The starting design was a 120-residue nanobody (VHH), modelled against a DUF3297 family protein from a Betaproteobacteria bacterium with its CDRs and part of its framework in contact. All structures and effects on binding described here were computed, not measured. Residues are numbered sequentially along each chain, not by an antibody scheme.

Target sequence: MTEPTEKPALPDHLSADPRSPHHHPAIFEHDIGIRLNDKERNDVEEYCISEGWVKVPVGNSRDRKGNPLTIKLKGKVEAYYR

Starting binder sequence: QVQLQESGGGLVQAGGSLRLSCAASGSSFRIYNMGWYRQAPGKQRELVAAILDGSETYYANSVKGRFTISRDNAANTVYLQMNSLKPEDTAVYYCNVATARRGYHRDSYWGQGTQVTVSS

A model of the two together, with the target as the first chain:
């Protein structure tokens, strides 16, 4: 019996935005955790490990396209399944 | 599920100060993102200040250097210290909080607002 691939490998670059080329729906079937500089963050919309950043929303504001307004925070990024 | 209660508004002379508070109560979700918005008559609601999960702060250009956002995580309360108030700061001020849930589903909640009126 082949188990479904339980959890895809977490990629270097991941976005929660389903319109993003970095969105992977299978990953979001699971609970993921993100750390920035060894501290858990619950607000990450997008990360890139190799470039060392996360994007987080600023309040409940939207840009001109209706996407959440975000800022980029630099640091050591770690992603994992919980 | 989450109830927000703003307080601290009122009438103040130009150059004066007010401190707004917004206390969150209700179901236990992690509140990770808190902000203050304002809306003057005939204008769109605008972000004034936000404080993020890692305590990073953001301010609209019109209030930088005059307003300070802070939070008390144990009390689920966000504050806005407003100094050097100007008549153009006159608006209803609303607090907004965002909660985090599994699967990246997020909810946000708005308070009912508190009036701030700055007289010349």
């Amino acid at each position: 019996m082949t188990e479904p691939t339980e959890k895809p490998a977490l990629p270097d670059h991941l976005s929660a935005d389903p319109r993003s080329p970095h969105h992977h729906p299978a990953i979001f079937e699971h609970d993921i955790g993100i750390r920035l500089n060894d501290k858990e963050r619950n607000d990450v919309e997008e990360y890139c490990i190799s470039e060392g950043w996360v994007k987080v929303p600023v309040g409940n504001s939207r840009d001109r396209k209706g996407n959440p307004l975000t800022i980029k925070l630099k640091g050591k990024v770690e992603a994992y399944y919980r | 599920q989450v109830q927000l209660q703003e307080s601290g508004g009122g009438l103040v002379q130009a150059g004066g100060s007010l401190r707004l508070s917004c206390a969150a109560s209700g179901s236990s979700f992690r509140i990770y993102n808190m902000g203050w918005y304002r809306q003057a008559p005939g204008k769109q609601r605008e972000l004034v200040a936000a404080i993020l999960d890692g305590s990073e702060t953001y301010y609209a250009n019109s209030v930088k250097g005059r307003f300070t956002i802070s939070r008390d995580n144990a009390a689920n309360t966000v504050y806005l210290q407003m100094n050097s108030l100007k008549p153009e700061d006159t608006a209803v001020y609303y607090c907004n909080v965002a909660t985090a849930r599994r699967g990246y589903h997020r909810d946000s909640y708005w308070g009912q607002g508190t009036q701030v009126t700055v007289s010349s």

Binder framework residues Y37 and W110 lay against target loop residue N60. In CDR1, Y32 rested on target D43, and N33 hydrogen-bonded to the backbone of target P57. CDR2 covered target V58, I71 and L73 and made polar contacts with target R41 and N42. CDR3 reached target F28, D31 and I32 and formed a salt bridge with target E45.

The first design combined L52F, A100G, Y104F and S108A, and predicted affinity fell far below that of the start. No reliable binding arrangement emerged. Binder L52 had lain against target I71, A100 had grazed target N42, and Y104 had contacted target F28 and I32. Alanine could not keep the hydrogen bond from binder S108 to target N60, but the decline could not be assigned to any single replacement.

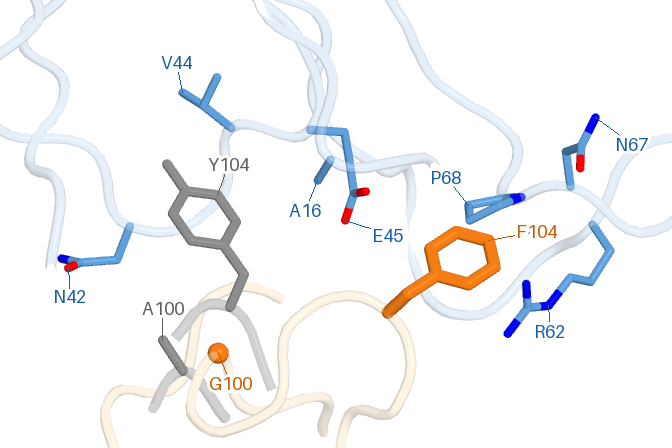
Y104F and A100G laid onto the earlier pose near target N42, V44 and E45, with old side chains in gray, new ones in orange and target residues in blue. The close-ups each come from a single predicted structure, whose polar contacts are dashed; a bond that most other predictions lack is treated as absent in the text.

The E56W form of the binder was predicted to grip the target less tightly than the start. In CDR2, E56 had formed a salt bridge with target R41 and rested on target L73. With tryptophan, the binder's placement became uncertain, plausibly because a bulky, neutral ring cannot pair with arginine as a carboxylate does.

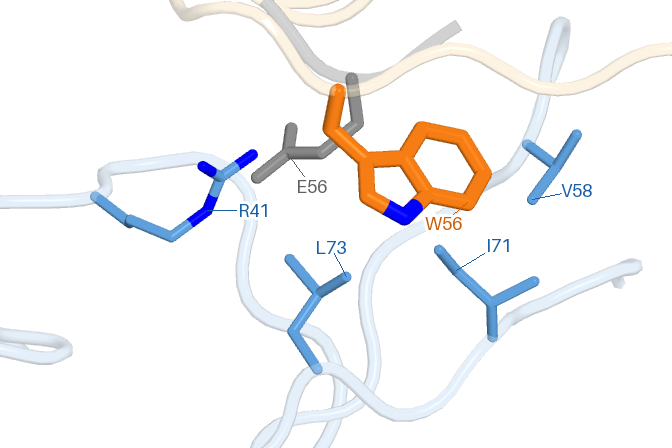
E56W with target R41, V58, I71 and L73.

Carrying Y32H, N33M, R102H and S108H, the modelled complex appeared far less stable than the starting one. The original side chains had engaged target D43, P57, D31 and N60, respectively, so the changes were spread across the interface. No dependable structure was obtained, and their separate effects remained unknown.

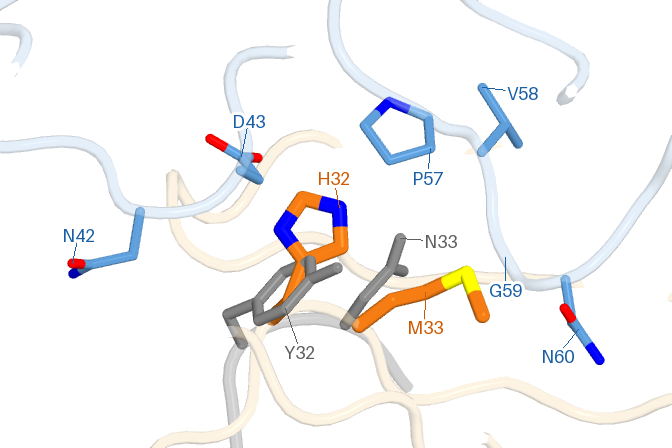
Y32H and N33M laid onto the earlier pose near target N42, D43, P57 and V58.

For the design with N33D, L52I, G54F and G103N, predicted affinity declined steeply, again without a well-defined complex. Binder G54 and G103 had only brushed target R41 and D31. Larger residues may have crowded those sites or strained the loops. Equally, a charge at binder 33, beside the backbone of target P57, or altered branching at binder 52, beside target I71, could have contributed.

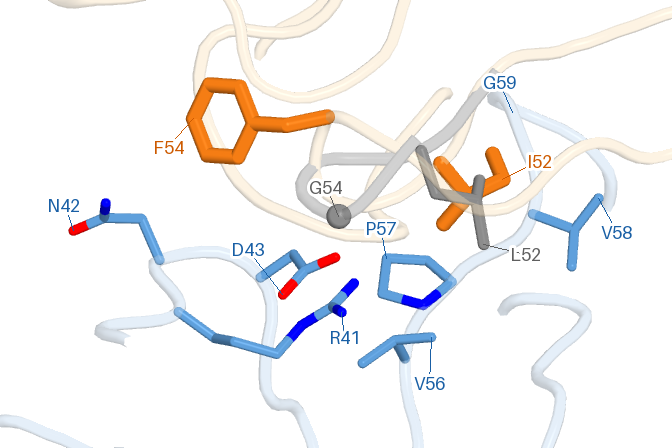
L52I and G54F laid onto the earlier pose near target R41, D43, V56 and V58.

N33Y alone gave weaker predicted binding than the start. The CDR1 asparagine had hydrogen-bonded to the backbone of target P57, whereas the tyrosine variant could not be placed with confidence. The large ring may have lacked room against this stretch of the target.

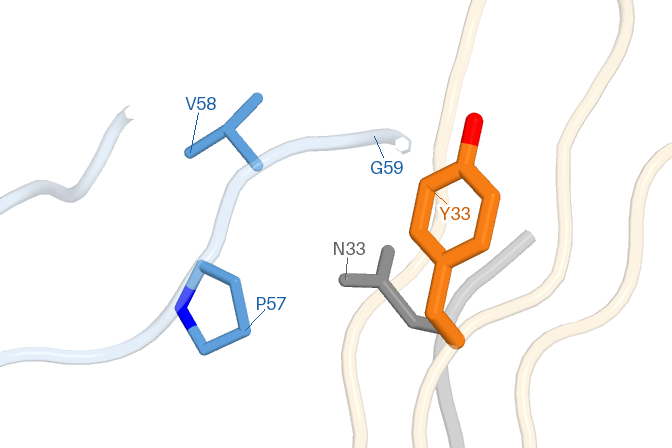
N33Y with target P57, V58 and G59.

With N33G on the binder, computed affinity roughly matched that of the start. Glycine gave up the bond to target P57 and made no lasting contact, while binder Y104 gained contact with target H23 and binder R106 with target P57. The hydrogen bond therefore seemed dispensable, which made bulk the likelier problem with tyrosine. The start remained the best design so far.

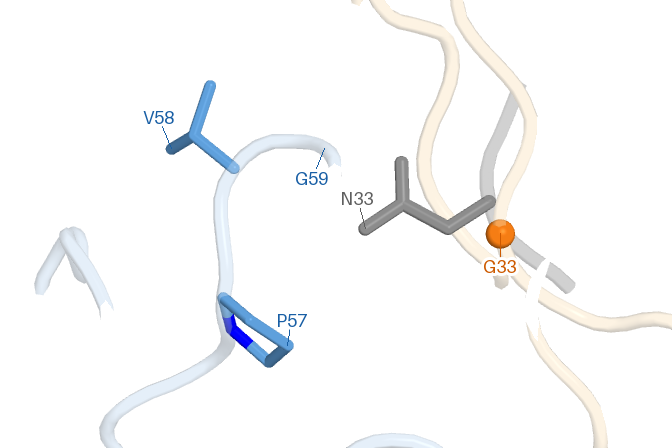
N33G beside target P57, V58 and G59.

Y104W brought no real change in predicted affinity and was not retained. The CDR3 tyrosine had contacted target F28 and I32, whereas tryptophan spread over target L14, A16, F28, I34, V44, E45 and Y47. This largely nonpolar patch could accommodate a larger ring, but the wider contact yielded no apparent benefit.

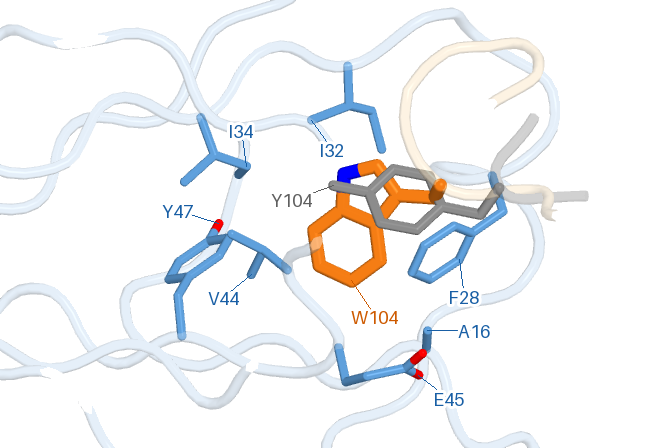
Y104W among target A16, F28, I32, I34, V44, E45 and Y47.

The form bearing Y32G, L52F, S55G and A100R was predicted to hold the target more tightly than the start, and became the best design so far. In CDR3, where alanine had hardly reached target N42, R100 hydrogen-bonded to the backbone of target N42 and V44 and formed a salt bridge with target E45. A long, positive hydrogen-bond donor suits such exposed carbonyls and acidic neighbours. In CDR2, F52 extended the leucine's contact with target I71 to target V56 and V58.

Binder G32 only skimmed target N42 and D43, and position 55 stayed clear of the target. Elsewhere, binder R30 gained a salt bridge with target D31, although it also lay against the like-charged target R82. The contact of binder E56 with target L73 and the bond from binder S108 to target N60 were lost. All four replacements were carried forward, with their individual shares unresolved.

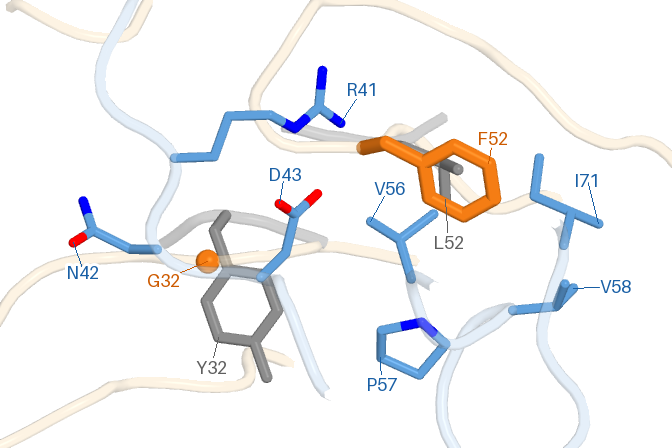
L52F and Y32G with target N42, D43, V56, V58 and I71.

With A98N, R102L and Y104L added in CDR3, the modelled complex appeared more stable than the best design so far, and this design took its place. Binder N98 lightly touched target G59 and N60, where alanine had made no persistent contact. Binder L102 kept the arginine's contact with target D31 and added target H30. Binder L104 gave up the tyrosine's hydrogen bond to the backbone of target V44, but settled among target L14, A16, F28, I32, I34 and E45, a mostly hydrophobic setting suited to leucine.

Binder G103 also gained a backbone-to-backbone hydrogen bond with target H30, binder H105 met target F28, and binder R106 met target P57. The loop as a whole may have seated better, even though binder R100 lost its salt bridge to target E45.

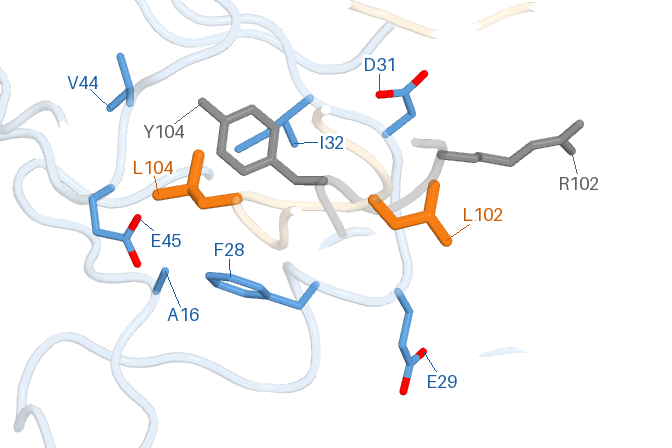
Y104L and R102L with target A16, F28, D31, I32, V44 and E45.

For the N98S variant, predicted affinity declined from the best design so far. The shorter serine lost the asparagine's light touch on target G59 and N60. The hydrogen bond from binder S108 to target N60, which had returned in the preceding design, also disappeared. Asparagine may thus have helped to organize this part of the interface, and it was kept.

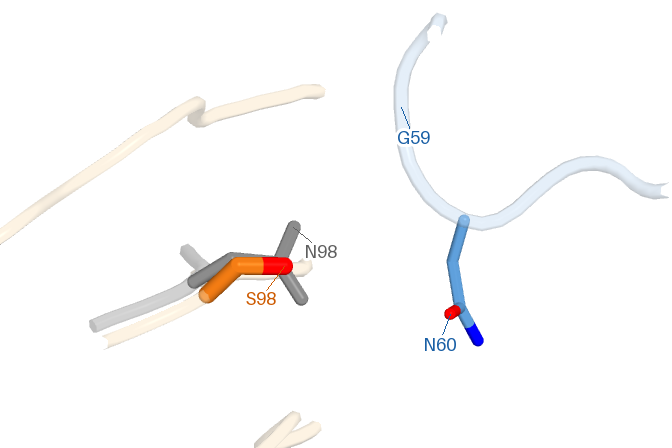
N98S near target G59 and N60.

D53I gave far weaker predicted binding than the best design so far, with no trustworthy placement of the binder. In CDR2, D53 had hydrogen-bonded to the backbone of target N42 and, through its own backbone, to target D43. Although it sat close to the like charge of target D43, its polar bonding apparently outweighed any repulsion.

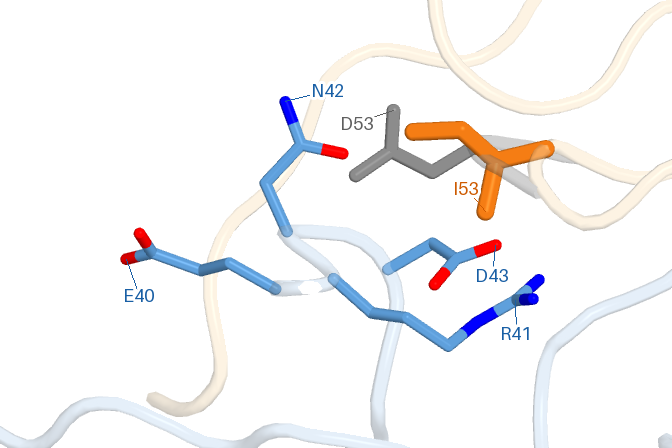
D53I with target E40, R41, N42 and D43.

With G32Q on the binder, computed affinity dropped far below that of the best design so far, and the complex was poorly defined. The CDR1 glycine had made only glancing contact with target N42 and D43. Size alone was an unlikely explanation, since tyrosine had occupied this position at the start. The surrounding replacements may have left less room or favored a backbone shape accessible to glycine, but the contacts did not settle this.

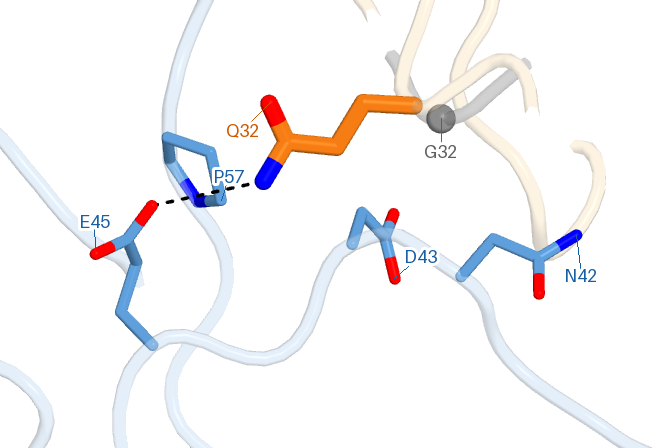
G32Q with target N42, D43, E45 and P57.

The combination of F52V, G54E, N98Q and L102F produced a large decline in predicted affinity and no credible bound arrangement. Valine offered less surface than binder F52 had laid on target V56, P57, V58 and I71. Glutamate at binder 54 introduced a negative charge where glycine had skirted target R41 and D43. Binder 98, near target N60, and binder 102, on target H30 and D31, both grew larger. Any of these might have been responsible.

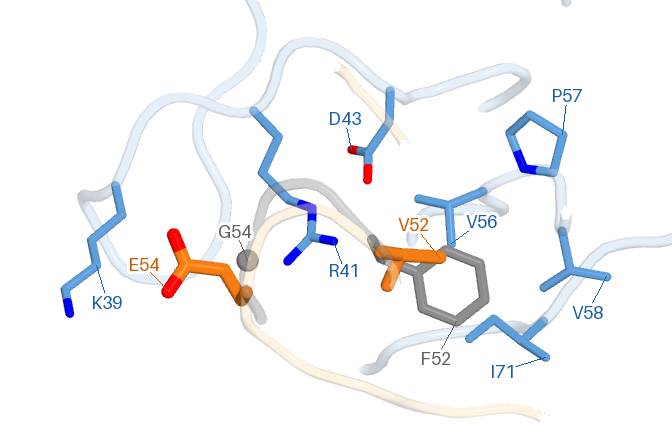
F52V and G54E with target R41, D43, V56, V58 and I71.

The F52L form was predicted to grip the target about as tightly as the best design so far. Of the surface covered by phenylalanine, leucine retained only target I71, which binder Y58 now also contacted, while binder R106 came near the like-charged target R62. The ring's extra reach seemed to add little in this background, suggesting that L52F was not the main source of the earlier gain. Phenylalanine stayed in place.

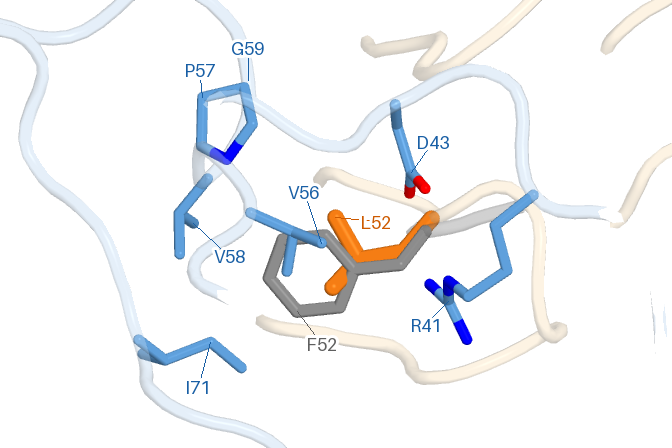
F52L with target V56, P57, V58 and I71.

Carrying D53L, the modelled complex appeared much less stable than the best design so far, and no convincing pose was found. Like isoleucine, leucine has no side-chain group to replace the aspartate's hydrogen bonding beside target N42 and D43. The agreement between these differently branched residues pointed to lost polarity more than to shape.

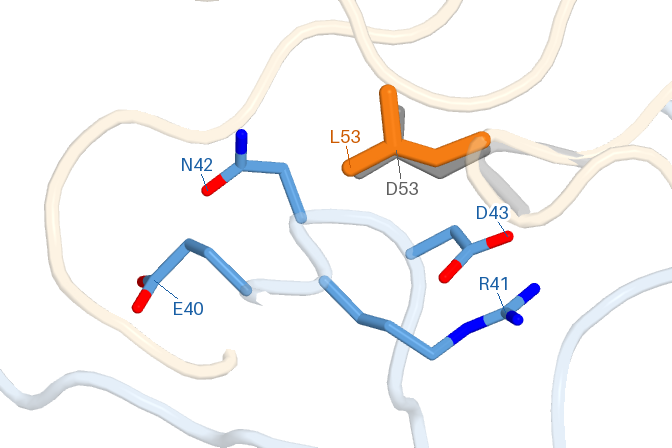
D53L laid onto the earlier pose near target E40, R41, N42 and D43.

For the T99V variant, predicted affinity improved, making it the best design so far. Neither threonine nor valine at this CDR3 position was in regular contact with the target, so the contacts did not explain the gain. Exchanging a hydroxyl for a methyl group may have steadied the loop from within.

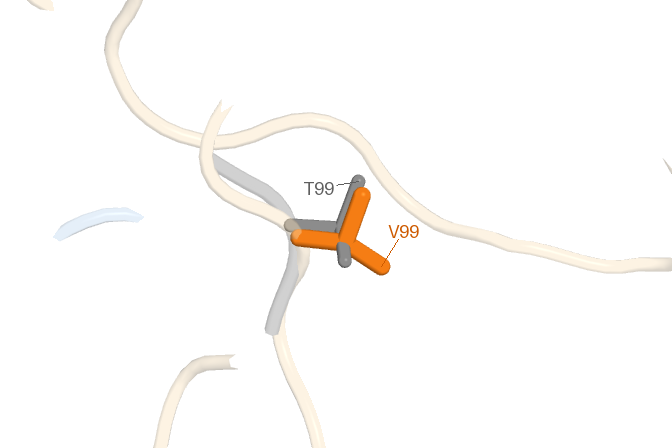
T99V, with no target residue close enough to be drawn.

F52N gave far weaker predicted binding than the best design so far. Phenylalanine had covered target V56, P57, V58 and I71, whereas asparagine only grazed target R41, D43, V56, P57 and I71. Binder A50 lost contact with target V58, and binder N33 and R100 lost their bonds to the backbone of target P57 and V44, respectively. New contacts from binder N33, R100 and L104 to target P57, I32 and S15, respectively, evidently did not compensate. Since leucine had been tolerated, this site seemed to need nonpolar character more than an aromatic ring.

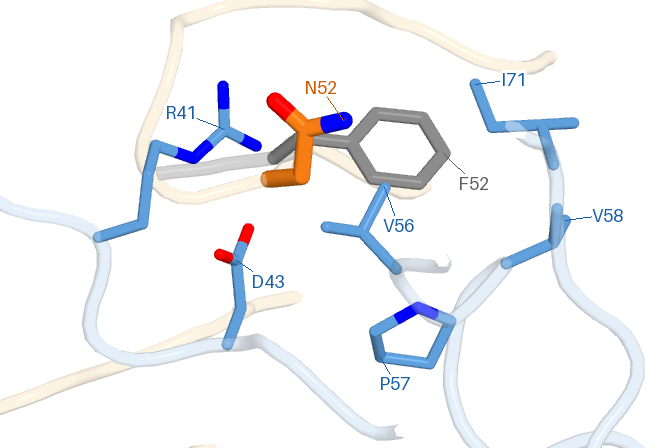
F52N with target R41, D43, V56, P57, V58 and I71.

The best design overall carried Y32G, L52F, S55G, A98N, T99V, A100R, R102L and Y104L. It was predicted to bind far better than the start, with a confidently modelled interface.

Final binder sequence: QVQLQESGGGLVQAGGSLRLSCAASGSSFRIGNMGWYRQAPGKQRELVAAIFDGGETYYANSVKGRFTISRDNAANTVYLQMNSLKPEDTAVYYCNVNVRRLGLHRDSYWGQGTQVTVSS

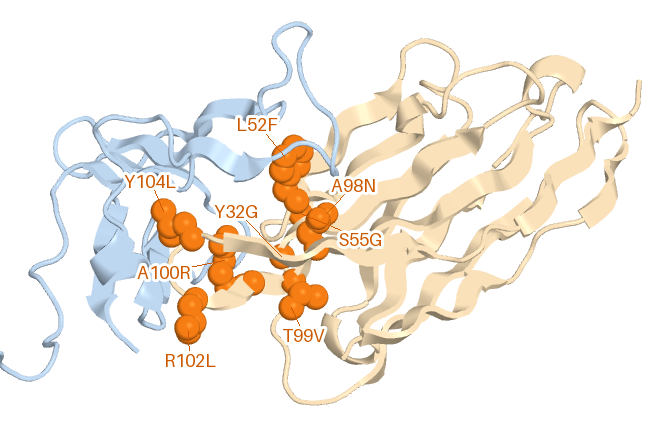
The whole final complex, with the target in pale blue, the binder in pale orange and side chains that differ from the start as orange spheres.

The predictions favored a binder that covered two hydrophobic areas of this target and bonded to the polar stretch at target R41 to E45. The area around target V56, V58 and I71 suited phenylalanine or leucine at binder 52. The area around target L14, F28 and I34 accepted tyrosine, tryptophan or leucine at binder 104. Along the polar stretch, aspartate was favored at binder 53 and glutamate at binder 56, opposite target R41. Arginine at binder 100 bonded to the target backbone and arginine at 106 paired with target E45, although neither was tested alone. Binder Y37, S108 and W110 held target N60, with asparagine preferred over serine nearby at binder 98. Glycine at binder 32 and valine at 99 were also favored, despite little or no contact.

The predictions disfavored aliphatic side chains at binder 53, a small polar one at 52, tyrosine at 33, tryptophan at 56 and glutamine at 32. Broader contact alone did not raise predicted affinity, whereas mismatched polarity at binder 52 or 53 lowered it sharply.